Engineer: The target is an RsbT co-antagonist protein RsbRD N-terminal domain-containing protein from Alphaproteobacteria, possibly just one domain of it: MGNIRSERGLHEIIDRAQLILTSWQAFVEEHPETQLHPLLLSISDEVTDLMAAFYLEASEMAVDHSPVSGLATDMKMVKKDQLM

The starting minibinder has 69 residues: NPNSKKQAIKIDLATTILTLLGMFAATVADFIEEDGDELDEDSREPAEKLGELIGRPIEAYVEFLNSDK

Folding the sequences together gives this model.
Amino acid sequence: MGNIRSERGLHEIIDRAQLILTSWQAFVEEHPETQLHPLLLSISDEVTDLMAAFYLEASEMAVDHSPVSGLATDMKMVKKDQLM
Amino acid sequence: NPNSKKQAIKIDLATTILTLLGMFAATVADFIEEDGDELDEDSREPAEKLGELIGRPIEAYVEFLNSDK
């Protein structure tokens, strides 16, 4: 059921994803031990890419629910009246 | 004691890796459970790719801990 998901729930997921991504970059990817171990460095790069992609996709979903979409709908209604 | 310091650094990094991967996996799971039926396929693809990749970081972590380097 789509209505069990709230805009607040999506916002929390985005905030967590951002925190996790920035923490991963700062504490894992940039860690000196990671830089010295090719296997860890390779995995760190892949995980960074996935975390960033997830964050971007969740963030794009939040934009689709924004008040700007409601404003665009109002503009279409006004134009429809004018065409009459 | 440089041996103890090196071991502590490896343990701290390994702990950070596991913690952040666990937190990310939980966040992905929450996202799928809340929007799995109504998600755009583009929004779900990174979550599904992560599920396939979680096992790989665990294997690398085990090899890292067993490394003398």
């Amino acid at each position: 059921m789509g209505n069990i998901r709230s805009e607040r729930g999506l916002h929390e997921i985005i905030d967590r994803a951002q925190l996790i991504l920035t923490s991963w970059q700062a504490f894992v990817e940039e860690h000196p031990e990671t830089q010295l171990h090719p296997l860890l460095l390779s995995i760190s790069d892949e995980v960074t890419d996935l975390m960033a992609a997830f964050y971007l996709e969740a963030s794009e979903m939040a934009v689709d629910h924004s008040p700007v979409s409601g404003l665009a709908t109002d503009m279409k209604m006004v134009k429809k009246d004018q065409l009459m | 004691n440089p041996n103890s310091k090196k071991q502590a650094i490896k343990i701290d990094l390994a702990t950070t890796i596991l913690t952040l991967l666990g937190m990310f996996a939980a966040t992905v799971a929450d996202f799928i459970e809340e929007d799995g039926d109504e998600l755009d396929e583009d929004s779900r693809e990174p979550a599904e790719k992560l599920g396939e990749l979680i096992g790989r970081p665990i294997e690398a972590y085990v090899e890292f801990l067993n490394s003398d380097k």

What does the site look like?

Analyst: Two binder helices lie across a mostly helical, hydrophobic surface that includes target Trp24, Val28, Leu50 and Phe54, with salt bridges to target Arg16, Glu33 and Glu46. All structures and binding effects here are computed, not measured, and may be mistaken.

Engineer: The first mutant combines loop substitutions L39V and D40S with P46I and P57T in helix 2. Leu39 touches target Met61, Asp40 has no steady partner, and the prolines meet target Phe54 and Ile43, respectively. What happens?

Analyst: Predicted affinity is higher, making this the running best. Ile46 spans target Phe54 and Glu57, Thr57 keeps target Ile43, and Val39 loses its contact. Replacing two prolines may steady the helix, though no substitution is isolated.

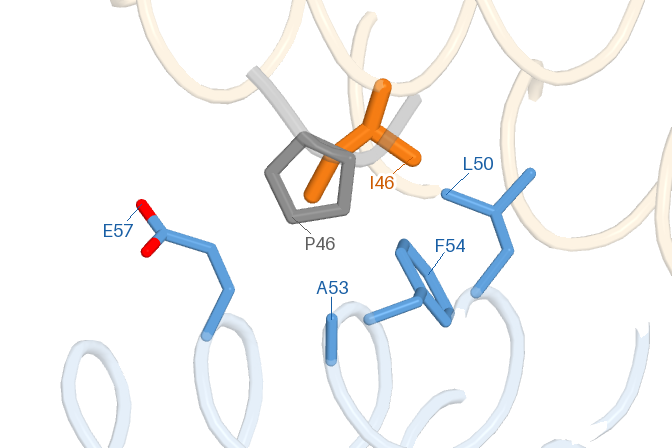
P46I beside target Phe54 and Glu57, with the old side chain gray, the new one orange and target residues blue. The close-ups each come from a single predicted structure, whose polar contacts are dashed; a bond that most other predictions lack is treated as absent in the text.

Engineer: What about K6S in helix 1 and S67E in the tail? Lys6 forms the salt bridge to target Glu33, and Ser67 grazes target His37.

Analyst: Predicted affinity is about the same, so neither is kept. Both contacts vanish while binder Lys10 meets target Glu33, suggesting the bridge is dispensable.

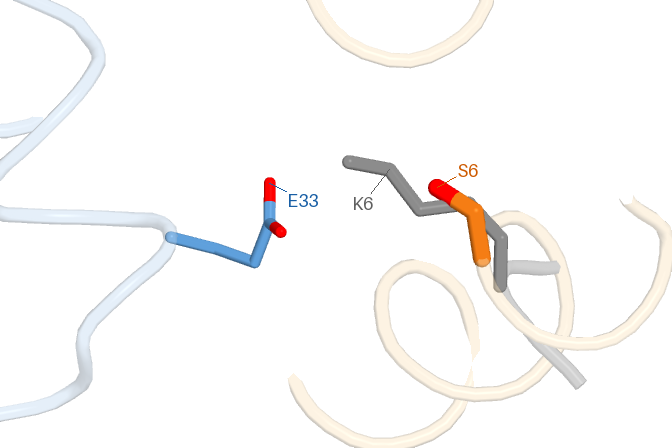
K6S beside target Glu33.

Engineer: In helix 2, Asp42 sits near the like-charged target Glu57, and binder Leu50 touches target Leu50. How do D42N and L50W fare?

Analyst: The mutant is about as likely to bind, by the model, and is set aside. Asn42 and Trp50 keep the same neighbours, so removing charge and adding bulk apparently offer little together.

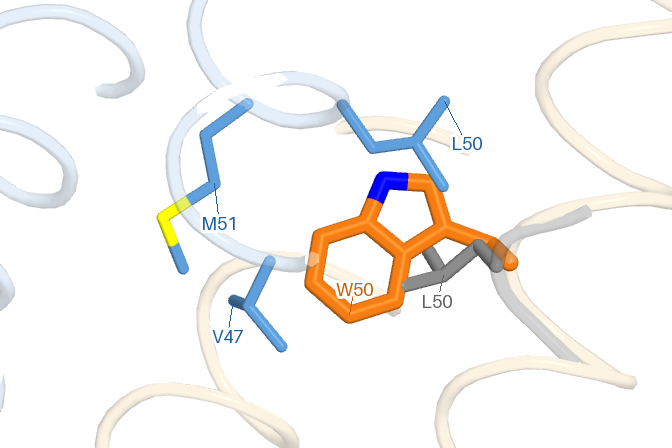
L50W beside target Val47, Leu50 and Met51.

Engineer: Take I17K, L20V, L50F and L53F. In helix 1, Ile17 and Leu20 share target Trp24; in helix 2, both leucines touch target Leu50.

Analyst: This is a far poorer predicted binder and is dropped. It cannot be placed reliably, so its contacts are unknown. Burying lysine's charge or crowding in two rings could be responsible.

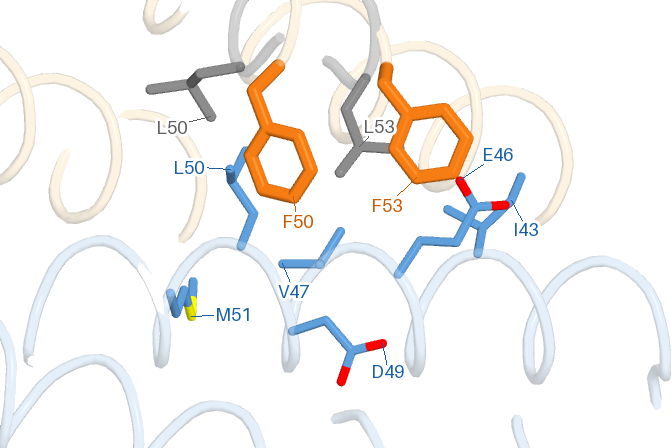
L53F and L50F, overlaid on the running best's pose, near target Val47 and Leu50.

Engineer: And L13A, D42H and R56Q? Leu13 in helix 1 rests against target Val28, His31 and Glu33. In helix 2, Asp42 neighbours target Glu57 and Arg56 pairs with target Glu46.

Analyst: Predicted affinity is lower, so the running best stands. His42 touches target Glu57, but Ala13 loses its contacts and the bridges to target Glu46 and Glu33 disappear. Lost packing and lost charge pairing may both contribute.

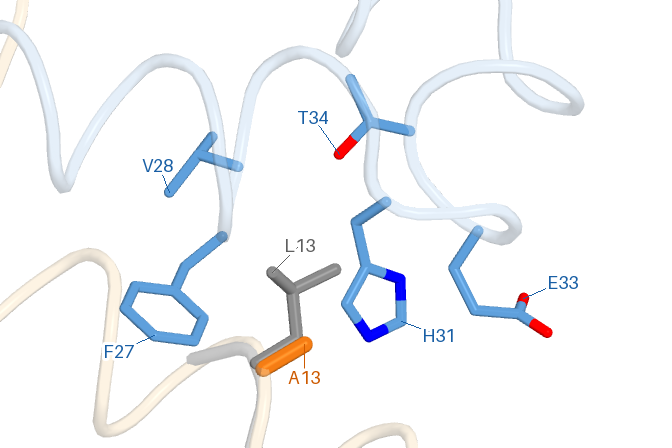
L13A beside target Val28, His31 and Glu33.

Engineer: Along helix 2, Asp42 lies near target Glu57, Ile46 touches target Phe54 and Glu57, and Lys49 meets target Leu50. What do D42V, I46Y and K49L do?

Analyst: They leave predicted affinity essentially unchanged and are not retained. Tyr46 additionally reaches target Leu50 and Ala53, so broader contact need not mean a gain.

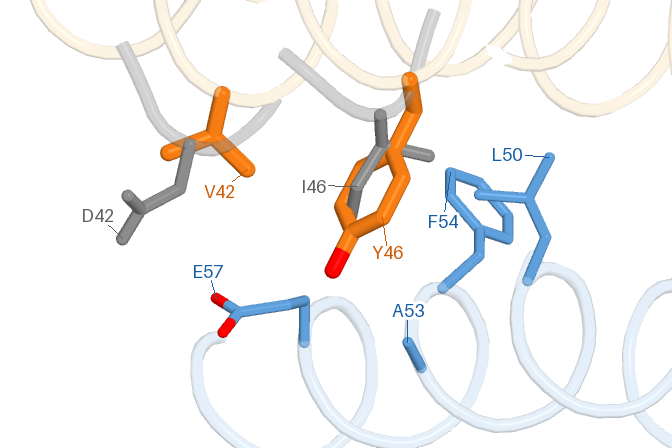
I46Y and D42V beside target Ala53, Phe54 and Glu57.

Engineer: How about S43I and K69N? Ser43 in helix 2 brushes target Glu57, while the terminal Lys69 has no lasting contact.

Analyst: The mutant is more likely to bind, by the model, and becomes the running best. Ile43 lies against target Phe54 and Glu57, while Asn69 stays free. Covering the aromatic ring is the likelier explanation, although the substitutions come together.

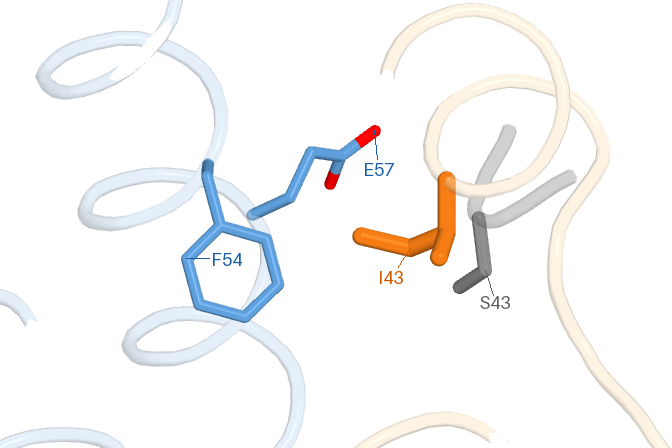
S43I beside target Phe54 and Glu57.

Engineer: Glu34 in helix 1 now touches target Leu10 and Ile13. What does E34A do?

Analyst: Predicted affinity holds level, and Glu34 stays. Alanine only skims those residues and target Ile4, suggesting a long side chain is optional here.

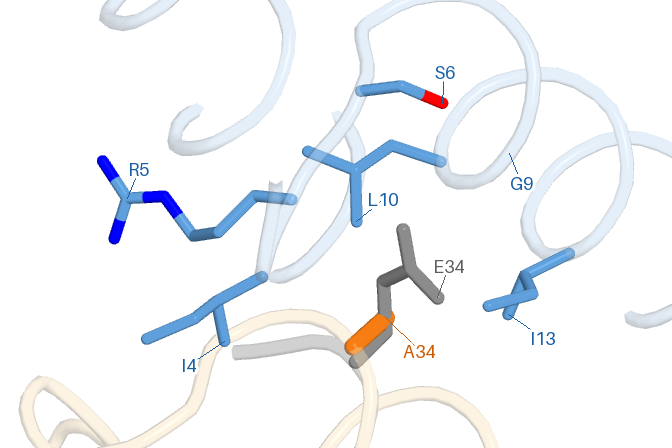
E34A beside target Ile4, Leu10 and Ile13.

Engineer: And K6D with F64I? Lys6 pairs with target Glu33, and Phe64 in helix 2 touches target Glu33, His37 and Leu40.

Analyst: It is a comparable predicted binder, so neither carries forward. Asp6 loses the bridge, while Ile64 retains target His37 and Leu40. A smaller hydrophobic residue seems adequate there.

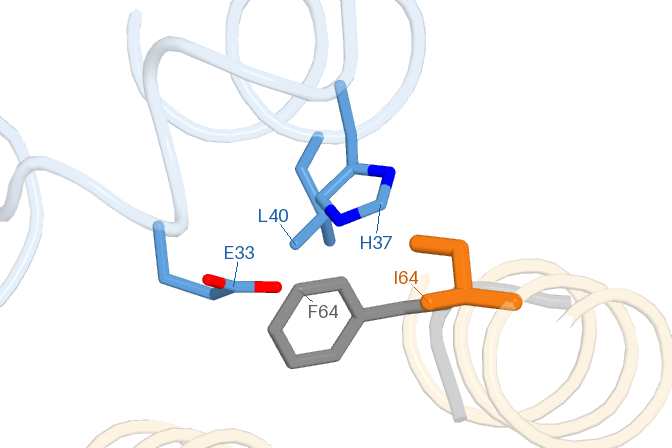
F64I beside target Glu33, His37 and Leu40.

Engineer: What about K49N alone, where the helix 2 lysine leans on target Leu50?

Analyst: There is little change in predicted affinity, and Lys49 remains. Asn49 hardly reaches that leucine, so the contact probably matters little.

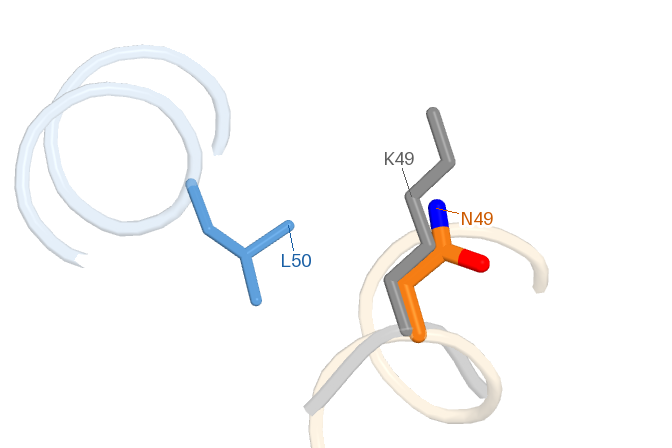
K49N near target Leu50, with the old binder overlaid on the new pose.

Engineer: Asp35, late in helix 1, lightly contacts target Met61 and His65. How does D35M fare?

Analyst: It gives a better predicted binder and the new running best. Met35 nestles against target Leu10, Met61 and His65. A flexible nonpolar chain probably suits this largely hydrophobic patch better than a short, charged one.

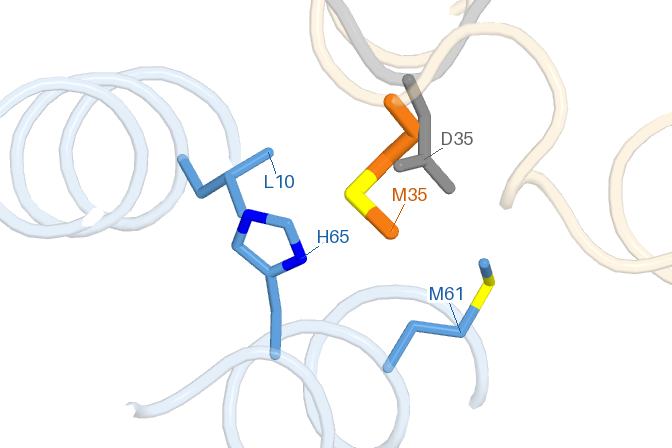
D35M beside target Leu10, Met61 and His65.

Engineer: What of L13S? Leu13 currently touches target Val28 and His31.

Analyst: By the model, the mutant is less likely to bind, so leucine stays. Ser13 merely grazes target His31. Together with the alanine mutant, this suggests the position needs hydrophobic reach.

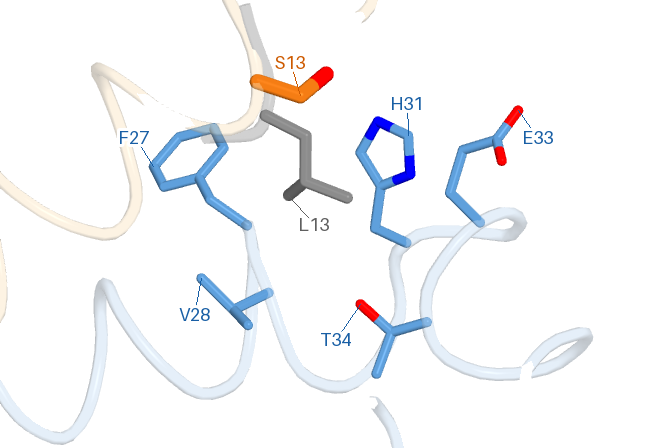
L13S beside target Val28 and His31.

Engineer: Consider L20P and F31V in helix 1. Leu20 meets target Ser23 and Trp24; Phe31 meets target Leu10, Ile13, Phe54, Ala58 and Met61.

Analyst: Predicted affinity is similar, and neither is adopted. Pro20 keeps target Trp24, and Val31 keeps target Ile13 and Phe54. The contacts do not explain why a helical proline and reduced packing are tolerated.

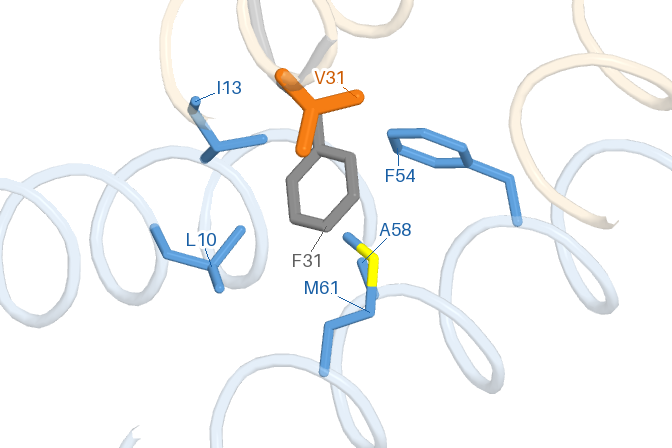
F31V beside target Leu10, Ile13, Phe54 and Met61.

Engineer: And E38D, I43K and I46L? Loop residue Glu38 hydrogen-bonds to target His65, and both helix 2 isoleucines cover target Phe54 and its neighbours.

Analyst: That makes a poorer predicted binder, which is discarded. Asp38 loses its partner, Lys43 trades packing for a salt bridge to target Glu57, and Leu46 keeps only target Phe54. The bridge apparently cannot offset the combined losses.

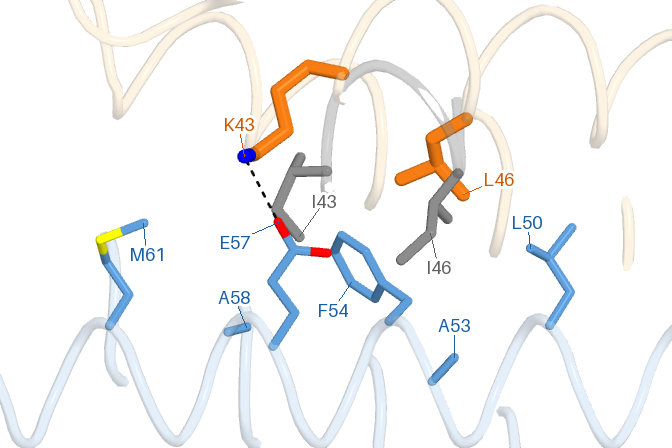
I46L and I43K beside target Leu50, Phe54 and Glu57.

Engineer: In helix 1, Leu21 touches target Trp24 and Val47, and Glu34 touches target Leu10. What follows from L21I and E34Q?

Analyst: Predicted affinity barely moves, leaving the running best in place. Ile21 loses target Val47 and Gln34 adds target Ile13. Both may be conservative enough to fit.

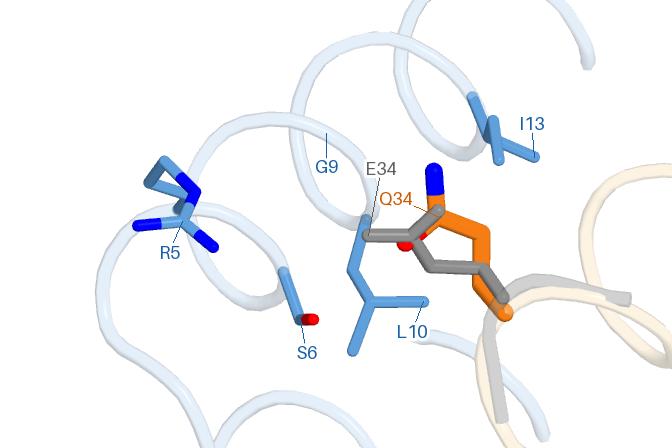
E34Q beside target Leu10 and Ile13.

Engineer: How about K10A and T27R in helix 1, with E38L? Lys10 brushes target Glu33, Thr27 meets target Ile13, Arg16 and Ala17, and Glu38 bonds to target His65.

Analyst: Binding is about equally likely, by the model, so none is kept. Ala10 is free, Arg27 reaches target Ile20, and Leu38 meets target Met1, Ile4 and His65. Binder Asp30 loses its bridge to target Arg16, so gains and losses may cancel.

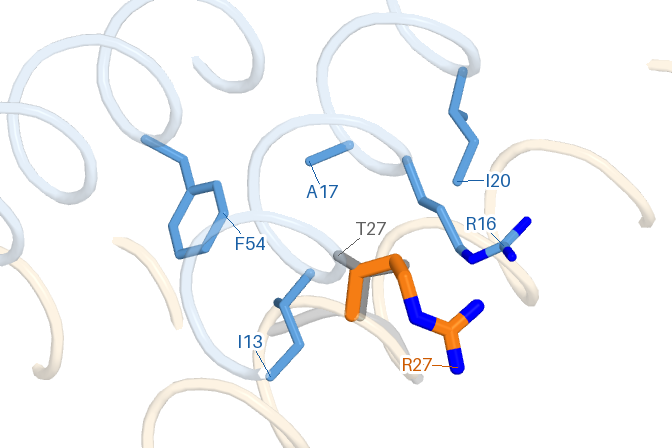
T27R beside target Arg16, Ala17 and Ile20.

Engineer: Take L21W, V28W, E38H and L50V, spanning both helices and the loop. The old residues touch target Trp24 and Val47, Phe54, His65, and Leu50, respectively.

Analyst: Predicted affinity is lower, and the mutant is dropped. The tryptophans and Val50 keep their partners, but His38 loses the hydrogen bond. That loss or crowding by the large rings could explain it.

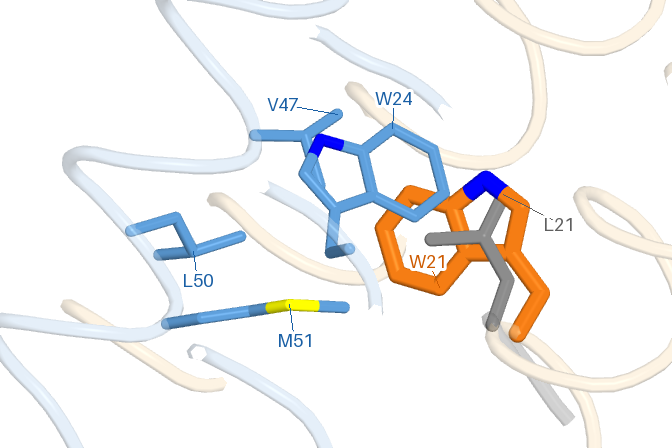
L21W beside target Trp24 and Val47.

Engineer: And K6S, D42E and Y61V? Lys6 pairs with target Glu33; in helix 2, Asp42 touches target Glu57 and Tyr61 touches target Leu40.

Analyst: Predicted affinity is higher, so all three carry forward. Ser6 loses the bridge, Glu42 still faces a like charge, and Val61 only skims target Leu40. These contacts do not explain the gain.

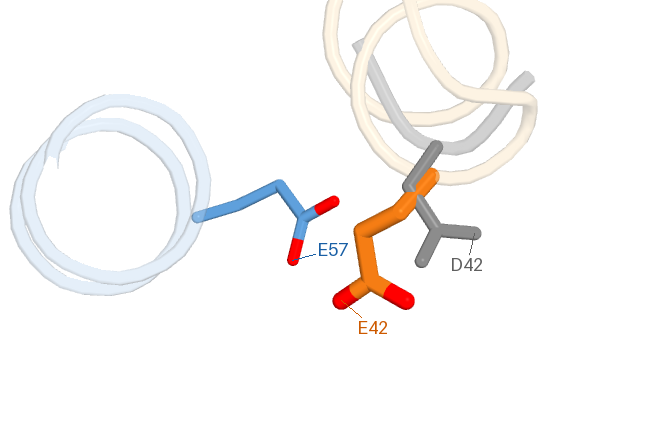
D42E beside target Glu57.

Engineer: Which design is best overall?

Analyst: That mutant, a far better predicted binder than the start, with a confidently modelled interface. It carries K6S, D35M, L39V, D40S, D42E, S43I, P46I, P57T, Y61V and K69N: NPNSKSQAIKIDLATTILTLLGMFAATVADFIEEMGDEVSEEIREIAEKLGELIGRTIEAVVEFLNSDN

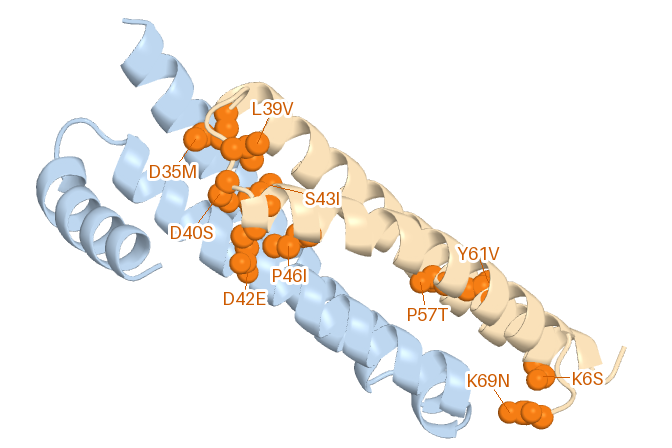
The final complex, with the target pale blue, the binder pale orange and side chains that differ from the start as orange spheres.

Engineer: What does this target want from a binder?

Analyst: The predictions favor hydrophobic side chains long enough to reach it. The clearest cases are binder Leu13, against target Val28 and His31, and binder Met35, against target Leu10 and Met61. Grouped substitutions also support isoleucines at binder positions 43 and 46 over target Phe54, and a helix 2 without its prolines.

Binder Ile17, Leu21, Phe24, Val28, Phe31, Leu50 and Leu53 supply much of the remaining nonpolar face, though position 31 tolerates valine. Binder Asp30, Glu38 and Arg56 make polar links to target Arg16, His65 and Glu46, while the bridge to target Glu33 appears optional.

The predictions argue against small residues at binder position 13. Less certainly, because those substitutions come in groups, they disfavor lysine at 17 or 43, paired tryptophans at 21 and 28, and paired phenylalanines at 50 and 53.